# Substitutions in an antibody Fv against an HPt domain-containing protein

The starting design was an antibody Fv modelled against a mostly helical surface of an HPt domain-containing protein from Gammaproteobacteria.

Target sequence: MSENNVLSATTFISKRLEMKDRDGINWLIDLFINELPNYQTDLQQALTAGDGEALFLAAHKFKGSCSNLGAVSMVALCKRLEVLGRASDLEPAAIVMKNELLKEITLLKEALEQEKQQELI

Starting design: VH: EVQLVQSGAEVKKPGESLKISCKGSGYTSTSYLIGWVRQMPGKGLEWMGIIYPGSSSKRYSPSFQGQVTISADKSITTAYLQWSSLKASDTAMYYCARAPDILLFIFDYWGQGTLVTVSS VL: DIVMTQTPLSSPVTLGQPASISCRSSQSVLGLFGDTSLSWLQQRPGQPPRLLIYKASNRASGVPDRFSGSGAGTDFTLKISRVEAEDVGVYYCMQNGPTTVTFGGGTKVEIK

Binder residues are labelled heavy or light, and numbering runs sequentially along each chain. All structures and changes in binding were computed, and none was checked by experiment.

CDR-H3 supplied much of the nonpolar contact. Heavy I102 lay against target L31 and E35, heavy L103 sat among target L28, F32, S65, N68 and L69, and heavy F105 rested on target W27. In CDR-H2, heavy R59 also met target W27 and formed a salt bridge with target D21, while heavy Y52 hydrogen-bonded to target E35, as did heavy S31 in CDR-H1. Light L32 in CDR-L1 touched target K15 and L69. This design served as the first lead.

## Heavy I102→P

With heavy I102→P, the Fv was predicted to bind far less strongly. The mutant could not be placed confidently on the target, leaving the fate of the isoleucine's contacts with target L31 and E35 unknown. Proline restricts the backbone and lacks an amide hydrogen, so it may have distorted CDR-H3.

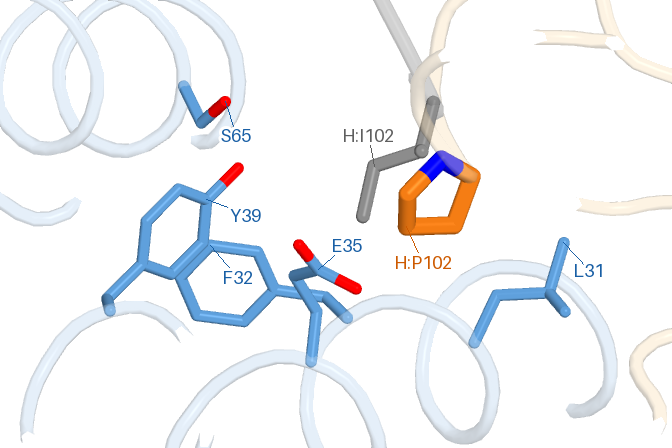
Heavy I102→P near target L31, F32 and E35, with the old side chain in gray, the new one in orange and target residues in blue. The close-ups each come from a single predicted structure, whose polar contacts are dashed; the text counts only contacts that most of the models share.

## Heavy F105→L

Under heavy F105→L, predicted binding fell sharply. The phenylalanine had rested against target W27, and the mutant yielded no reliable binding geometry. Leucine is also hydrophobic, but it lacks the broad, flat face that probably suited the tryptophan ring. The starting design remained the lead.

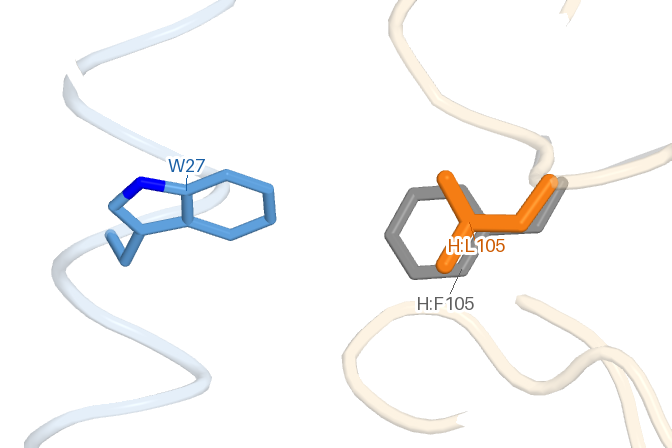
Heavy F105→L beside target W27.

## Heavy L103→F

The heavy L103→F mutant showed poorer predicted binding and was not kept. The ring retained the leucine's contacts with target F32, S65, N68 and L69 but lost target L28. Despite some gains elsewhere, the hydrogen bonds from heavy S31 to target E35 and from heavy D101 to target N68 disappeared, suggesting that the bulkier side chain displaced its neighbours.

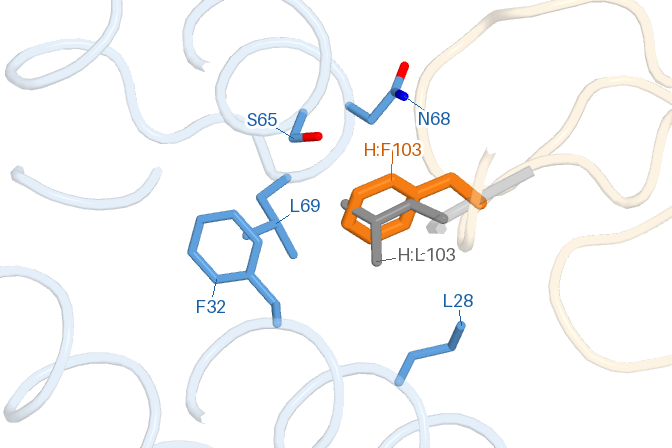
Heavy L103→F among target L28, F32, S65, N68 and L69.

## Heavy S31→R

Given heavy S31→R, the Fv was expected to bind more strongly, and this mutant became the current lead. Where serine had hydrogen-bonded to target E35, arginine formed salt bridges with target E35 and D42 and lay along target N38. Pairing with both acids plausibly outweighed the like charge of nearby target K61. Heavy I102 also picked up target F32, and light P98 and T99 reached target I25.

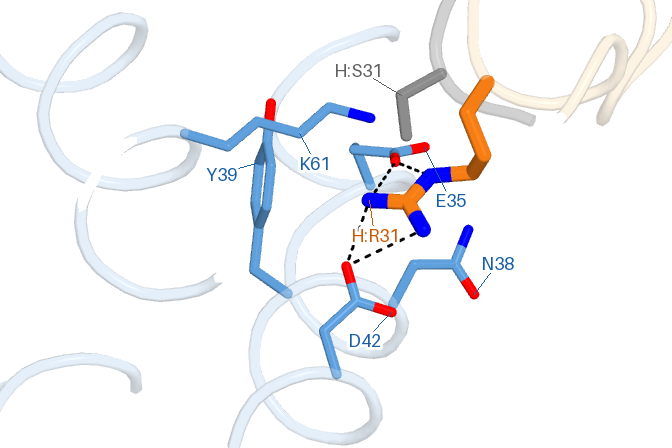
Heavy S31→R with target E35, N38, D42 and K61.

## Heavy R59→E

With heavy R59→E, computed binding dropped far below that of the current lead. The arginine had paired with target D21 and leaned on target W27, and no dependable complex emerged for the mutant. Reversing the charge probably turned attraction to the aspartate into repulsion, while leaving less side chain to cover the tryptophan.

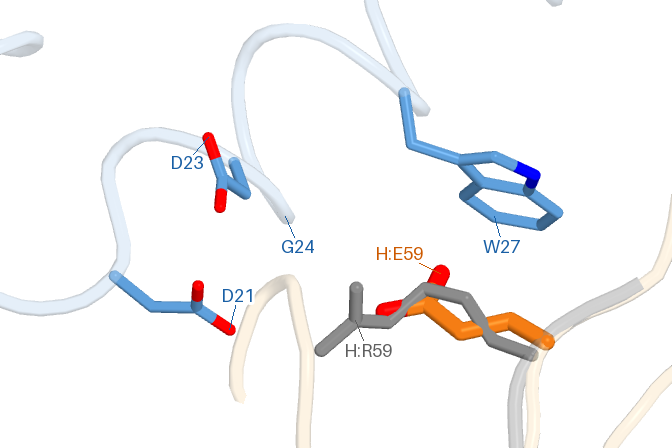
Heavy R59→E near target D21 and W27, with the mutant overlaid on the earlier design's pose.

## Heavy F105→W

The heavy F105→W mutant showed essentially unchanged predicted binding, so phenylalanine stayed. In the current lead it touched target W27 and L28, whereas tryptophan kept only target W27. Set beside the leucine result, this suggested that an aromatic face mattered here and that a larger ring added little.

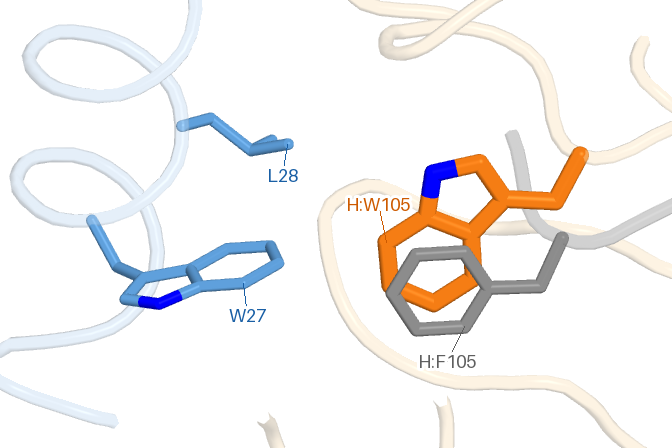
Heavy F105→W beside target W27 and L28.

## Heavy I102→P in the heavy R31 background

When heavy I102→P was applied to the current lead, the Fv was again predicted to bind far less strongly. This time the complex could be modelled. Isoleucine had contacted target L31, F32 and E35, but proline reached only target L31, and heavy D101 lost its hydrogen bond to target N68. That pattern fitted both reduced packing and a disturbed loop.

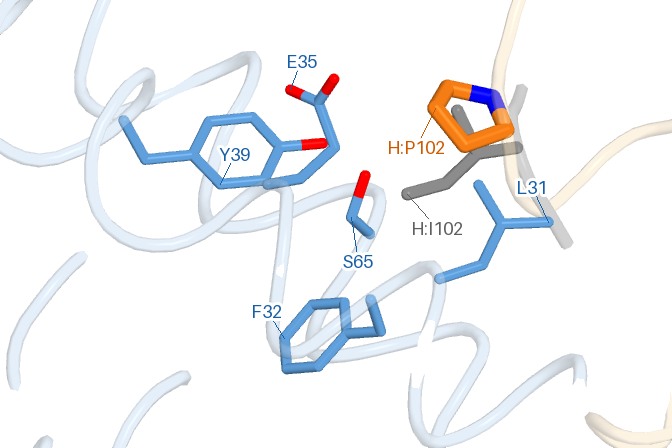
Heavy I102→P with target L31, F32, E35, Y39 and S65.

## Light L32→V

After light L32→V, predicted binding stayed about level, and the substitution was not adopted. In the current lead, the leucine only grazed target I25, L28, N68 and L69, while valine settled against target F12. With such loose contact beforehand, there was probably little to lose by shortening the side chain.

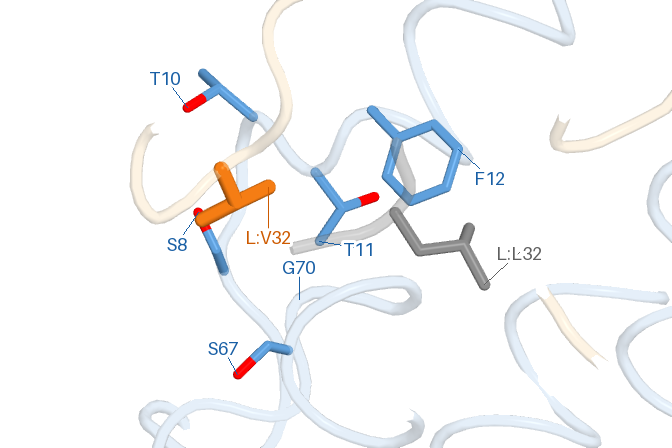
Light L32→V near target T11, F12 and G70, with the old binder overlaid on the new pose.

## Heavy R31→Q

The heavy R31→Q mutant showed far poorer predicted binding, and its placement on the target was uncertain. Glutamine can form hydrogen bonds but carries no charge, so it could not replace the arginine's salt bridges to target E35 and D42. Their loss was a likely cause, and arginine stayed.

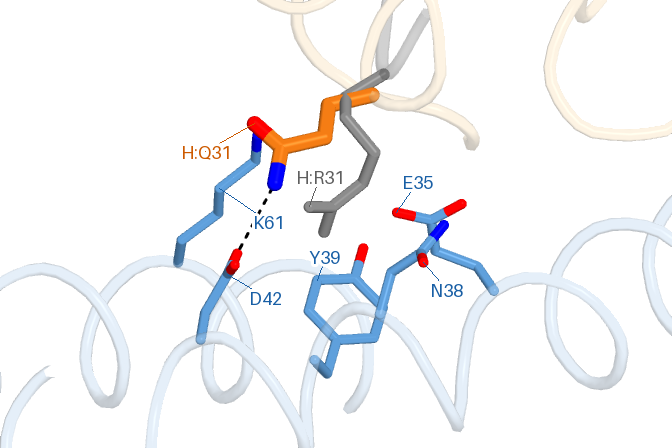
Heavy R31→Q with target E35, N38, D42 and K61.

## Heavy I102→R

Carrying heavy I102→R, the Fv was expected to bind far less strongly than the current lead. No trustworthy arrangement of the complex was found. Although target E35 offered a possible charge partner, the isoleucine had also lain against target L31 and F32, a nonpolar surface that probably suited a long, charged side chain poorly.

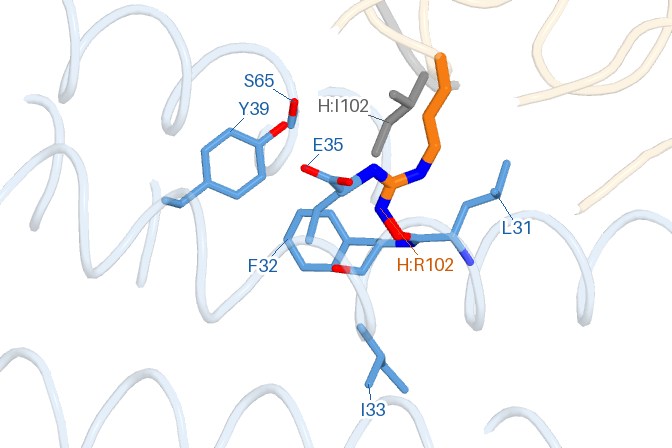
Heavy I102→R near target L31, F32 and E35.

## Light L32→Q

With light L32→Q, modelled binding held roughly steady, and the current lead was retained. Glutamine exchanged the leucine's glancing contacts for a faint one with target R16, and some heavy-chain contacts came and went. Tolerance of a polar residue suggested that hydrophobic burial at this position contributed little.

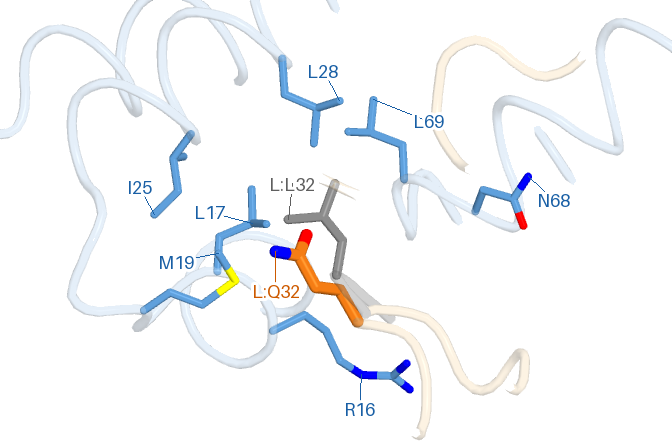
Light L32→Q with target R16, I25, L28, N68 and L69.

## Heavy R31→K

The heavy R31→K mutant showed far poorer computed binding and was dropped. Lysine kept the salt bridge to target D42 but lost the one to target E35, along with the contact with target N38. Heavy D101 also lost its hydrogen bond to target N68. Positive charge alone was apparently insufficient, perhaps because arginine's broad guanidinium group could span both acids where lysine's compact amine could not.

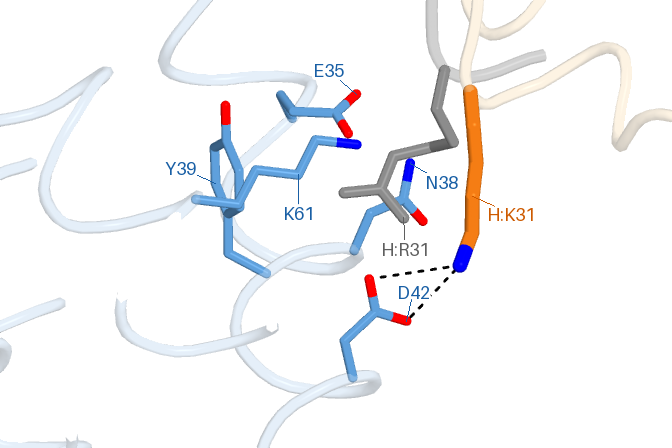
Heavy R31→K with target E35, N38, D42 and K61.

## Light L32→W

With light L32→W in place, the Fv was predicted to bind about as strongly as before, so leucine stayed. Tryptophan replaced marginal contacts with packing against target F12, K15, I25, L28, N68 and L69. The contacts did not explain why this wider footprint brought no benefit.

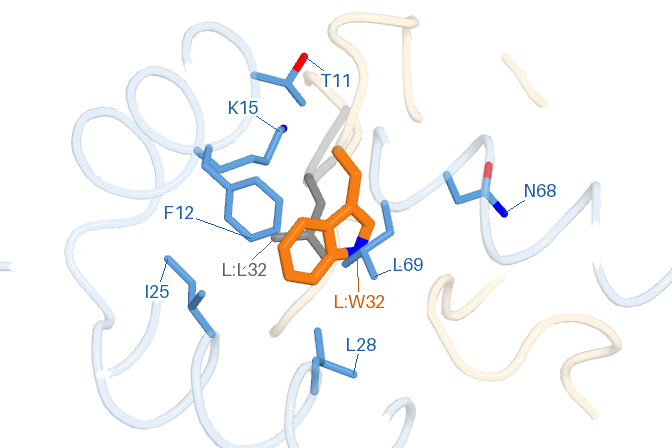
Light L32→W among target F12, K15, I25, L28, N68 and L69.

## Heavy L103→Y

Under heavy L103→Y, predicted binding went down steeply, and the current lead stood. Leucine had nestled among target L28, F32, S65, N68 and L69, whereas tyrosine made no consistent contact. Heavy R31 lost its salt bridge to target E35, and heavy D101 and L104 lost their interactions with target N68. As with phenylalanine, the ring was probably too bulky, and the hydroxyl may have made burial harder still.

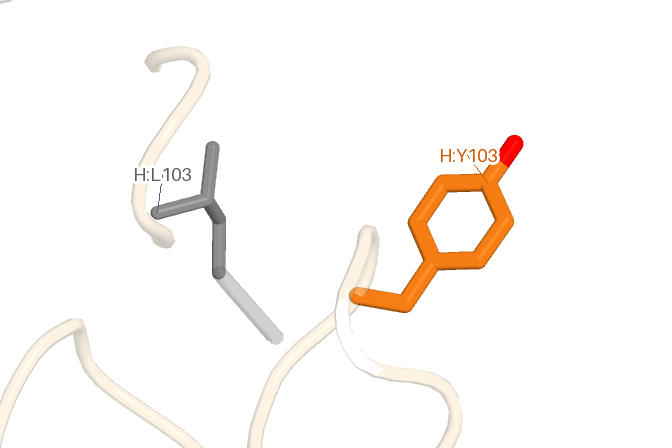
Heavy L103→Y, with the old binder overlaid on the new pose and no target residue near enough to draw.

## Heavy S55→F

The heavy S55→F mutant showed better predicted binding and became the current lead, with heavy R31 retained. This CDR-H2 serine had only brushed target L31, while phenylalanine lay across target L31, N34 and E35. The gain plausibly came from covering more of the helix surface without giving up contacts elsewhere.

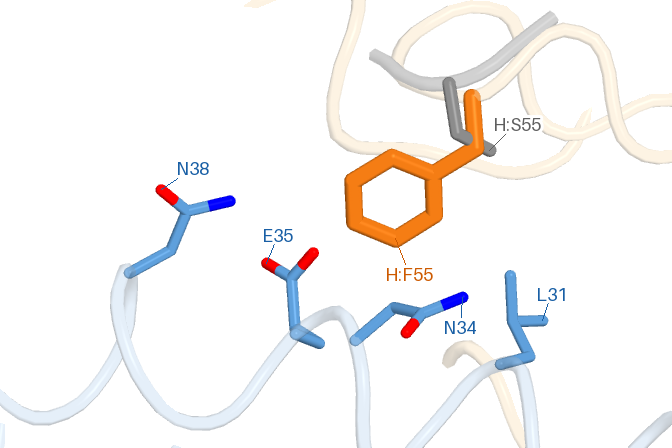
Heavy S55→F beside target L31, N34, E35 and N38.

## Heavy L103→I

Once heavy L103→I was added, the Fv was predicted to bind more strongly, and the substitution was kept. Isoleucine touched the same target residues as leucine: L28, F32, S65, N68 and L69. Elsewhere, heavy Y52 gained packing against target E35 and light K55 gained a hydrogen bond to target N68, while heavy S57 lost its packing against target W27. Different branching at the same size may have improved the fit, though the unchanged local contacts could not establish this.

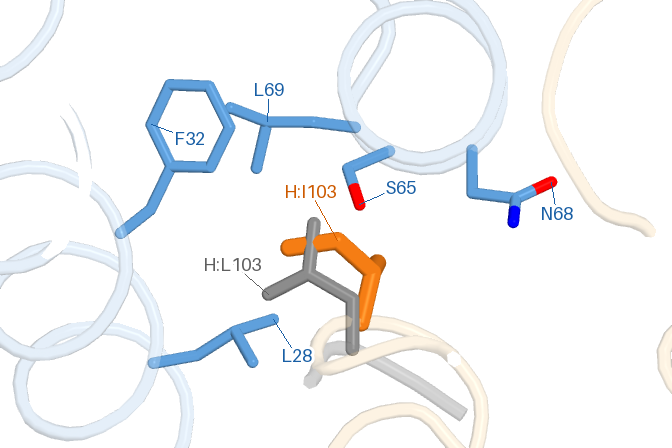
Heavy L103→I among target L28, F32, S65, N68 and L69.

## Heavy S31→R, S55→F and L103→I together

The best design overall combined heavy S31→R, S55→F and L103→I with an unchanged light chain. It was predicted to bind far better than the starting design, and its interface was modelled with confidence.

Final design: VH: EVQLVQSGAEVKKPGESLKISCKGSGYTSTRYLIGWVRQMPGKGLEWMGIIYPGFSSKRYSPSFQGQVTISADKSITTAYLQWSSLKASDTAMYYCARAPDIILFIFDYWGQGTLVTVSS VL: DIVMTQTPLSSPVTLGQPASISCRSSQSVLGLFGDTSLSWLQQRPGQPPRLLIYKASNRASGVPDRFSGSGAGTDFTLKISRVEAEDVGVYYCMQNGPTTVTFGGGTKVEIK

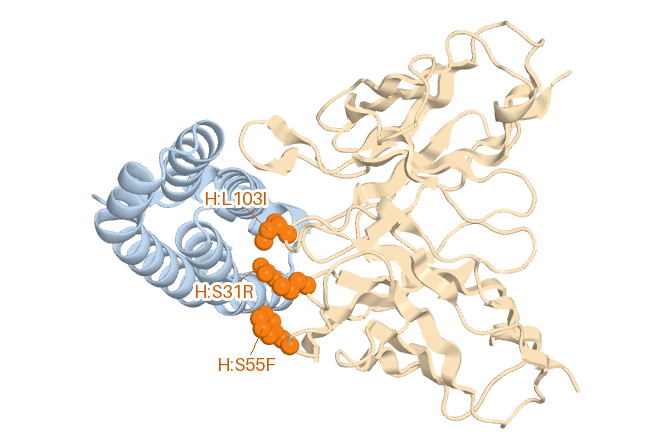
The whole final complex, with the target in pale blue, the binder in pale orange and the side chains of heavy S31→R, S55→F and L103→I as orange spheres.

## What the predictions favored against this target

The predictions favored an interface built around a hydrophobic CDR-H3. Heavy 102 suited isoleucine against target L31 and F32. Heavy 103 called for a branched aliphatic side chain among target L28, F32 and L69, with isoleucine the best of those tried, and heavy 105 needed an aromatic ring against target W27.

Around that core, they favored arginine at heavy 31 to bridge target E35 and D42, arginine at heavy 59 to pair with target D21, and phenylalanine at heavy 55 to cover target L31, N34 and E35. Light 32 accepted small, polar and bulky replacements with little predicted effect.

The choices to avoid were proline or arginine at heavy 102, phenylalanine and especially tyrosine at heavy 103, leucine at heavy 105, glutamate at heavy 59, and glutamine or even lysine at heavy 31.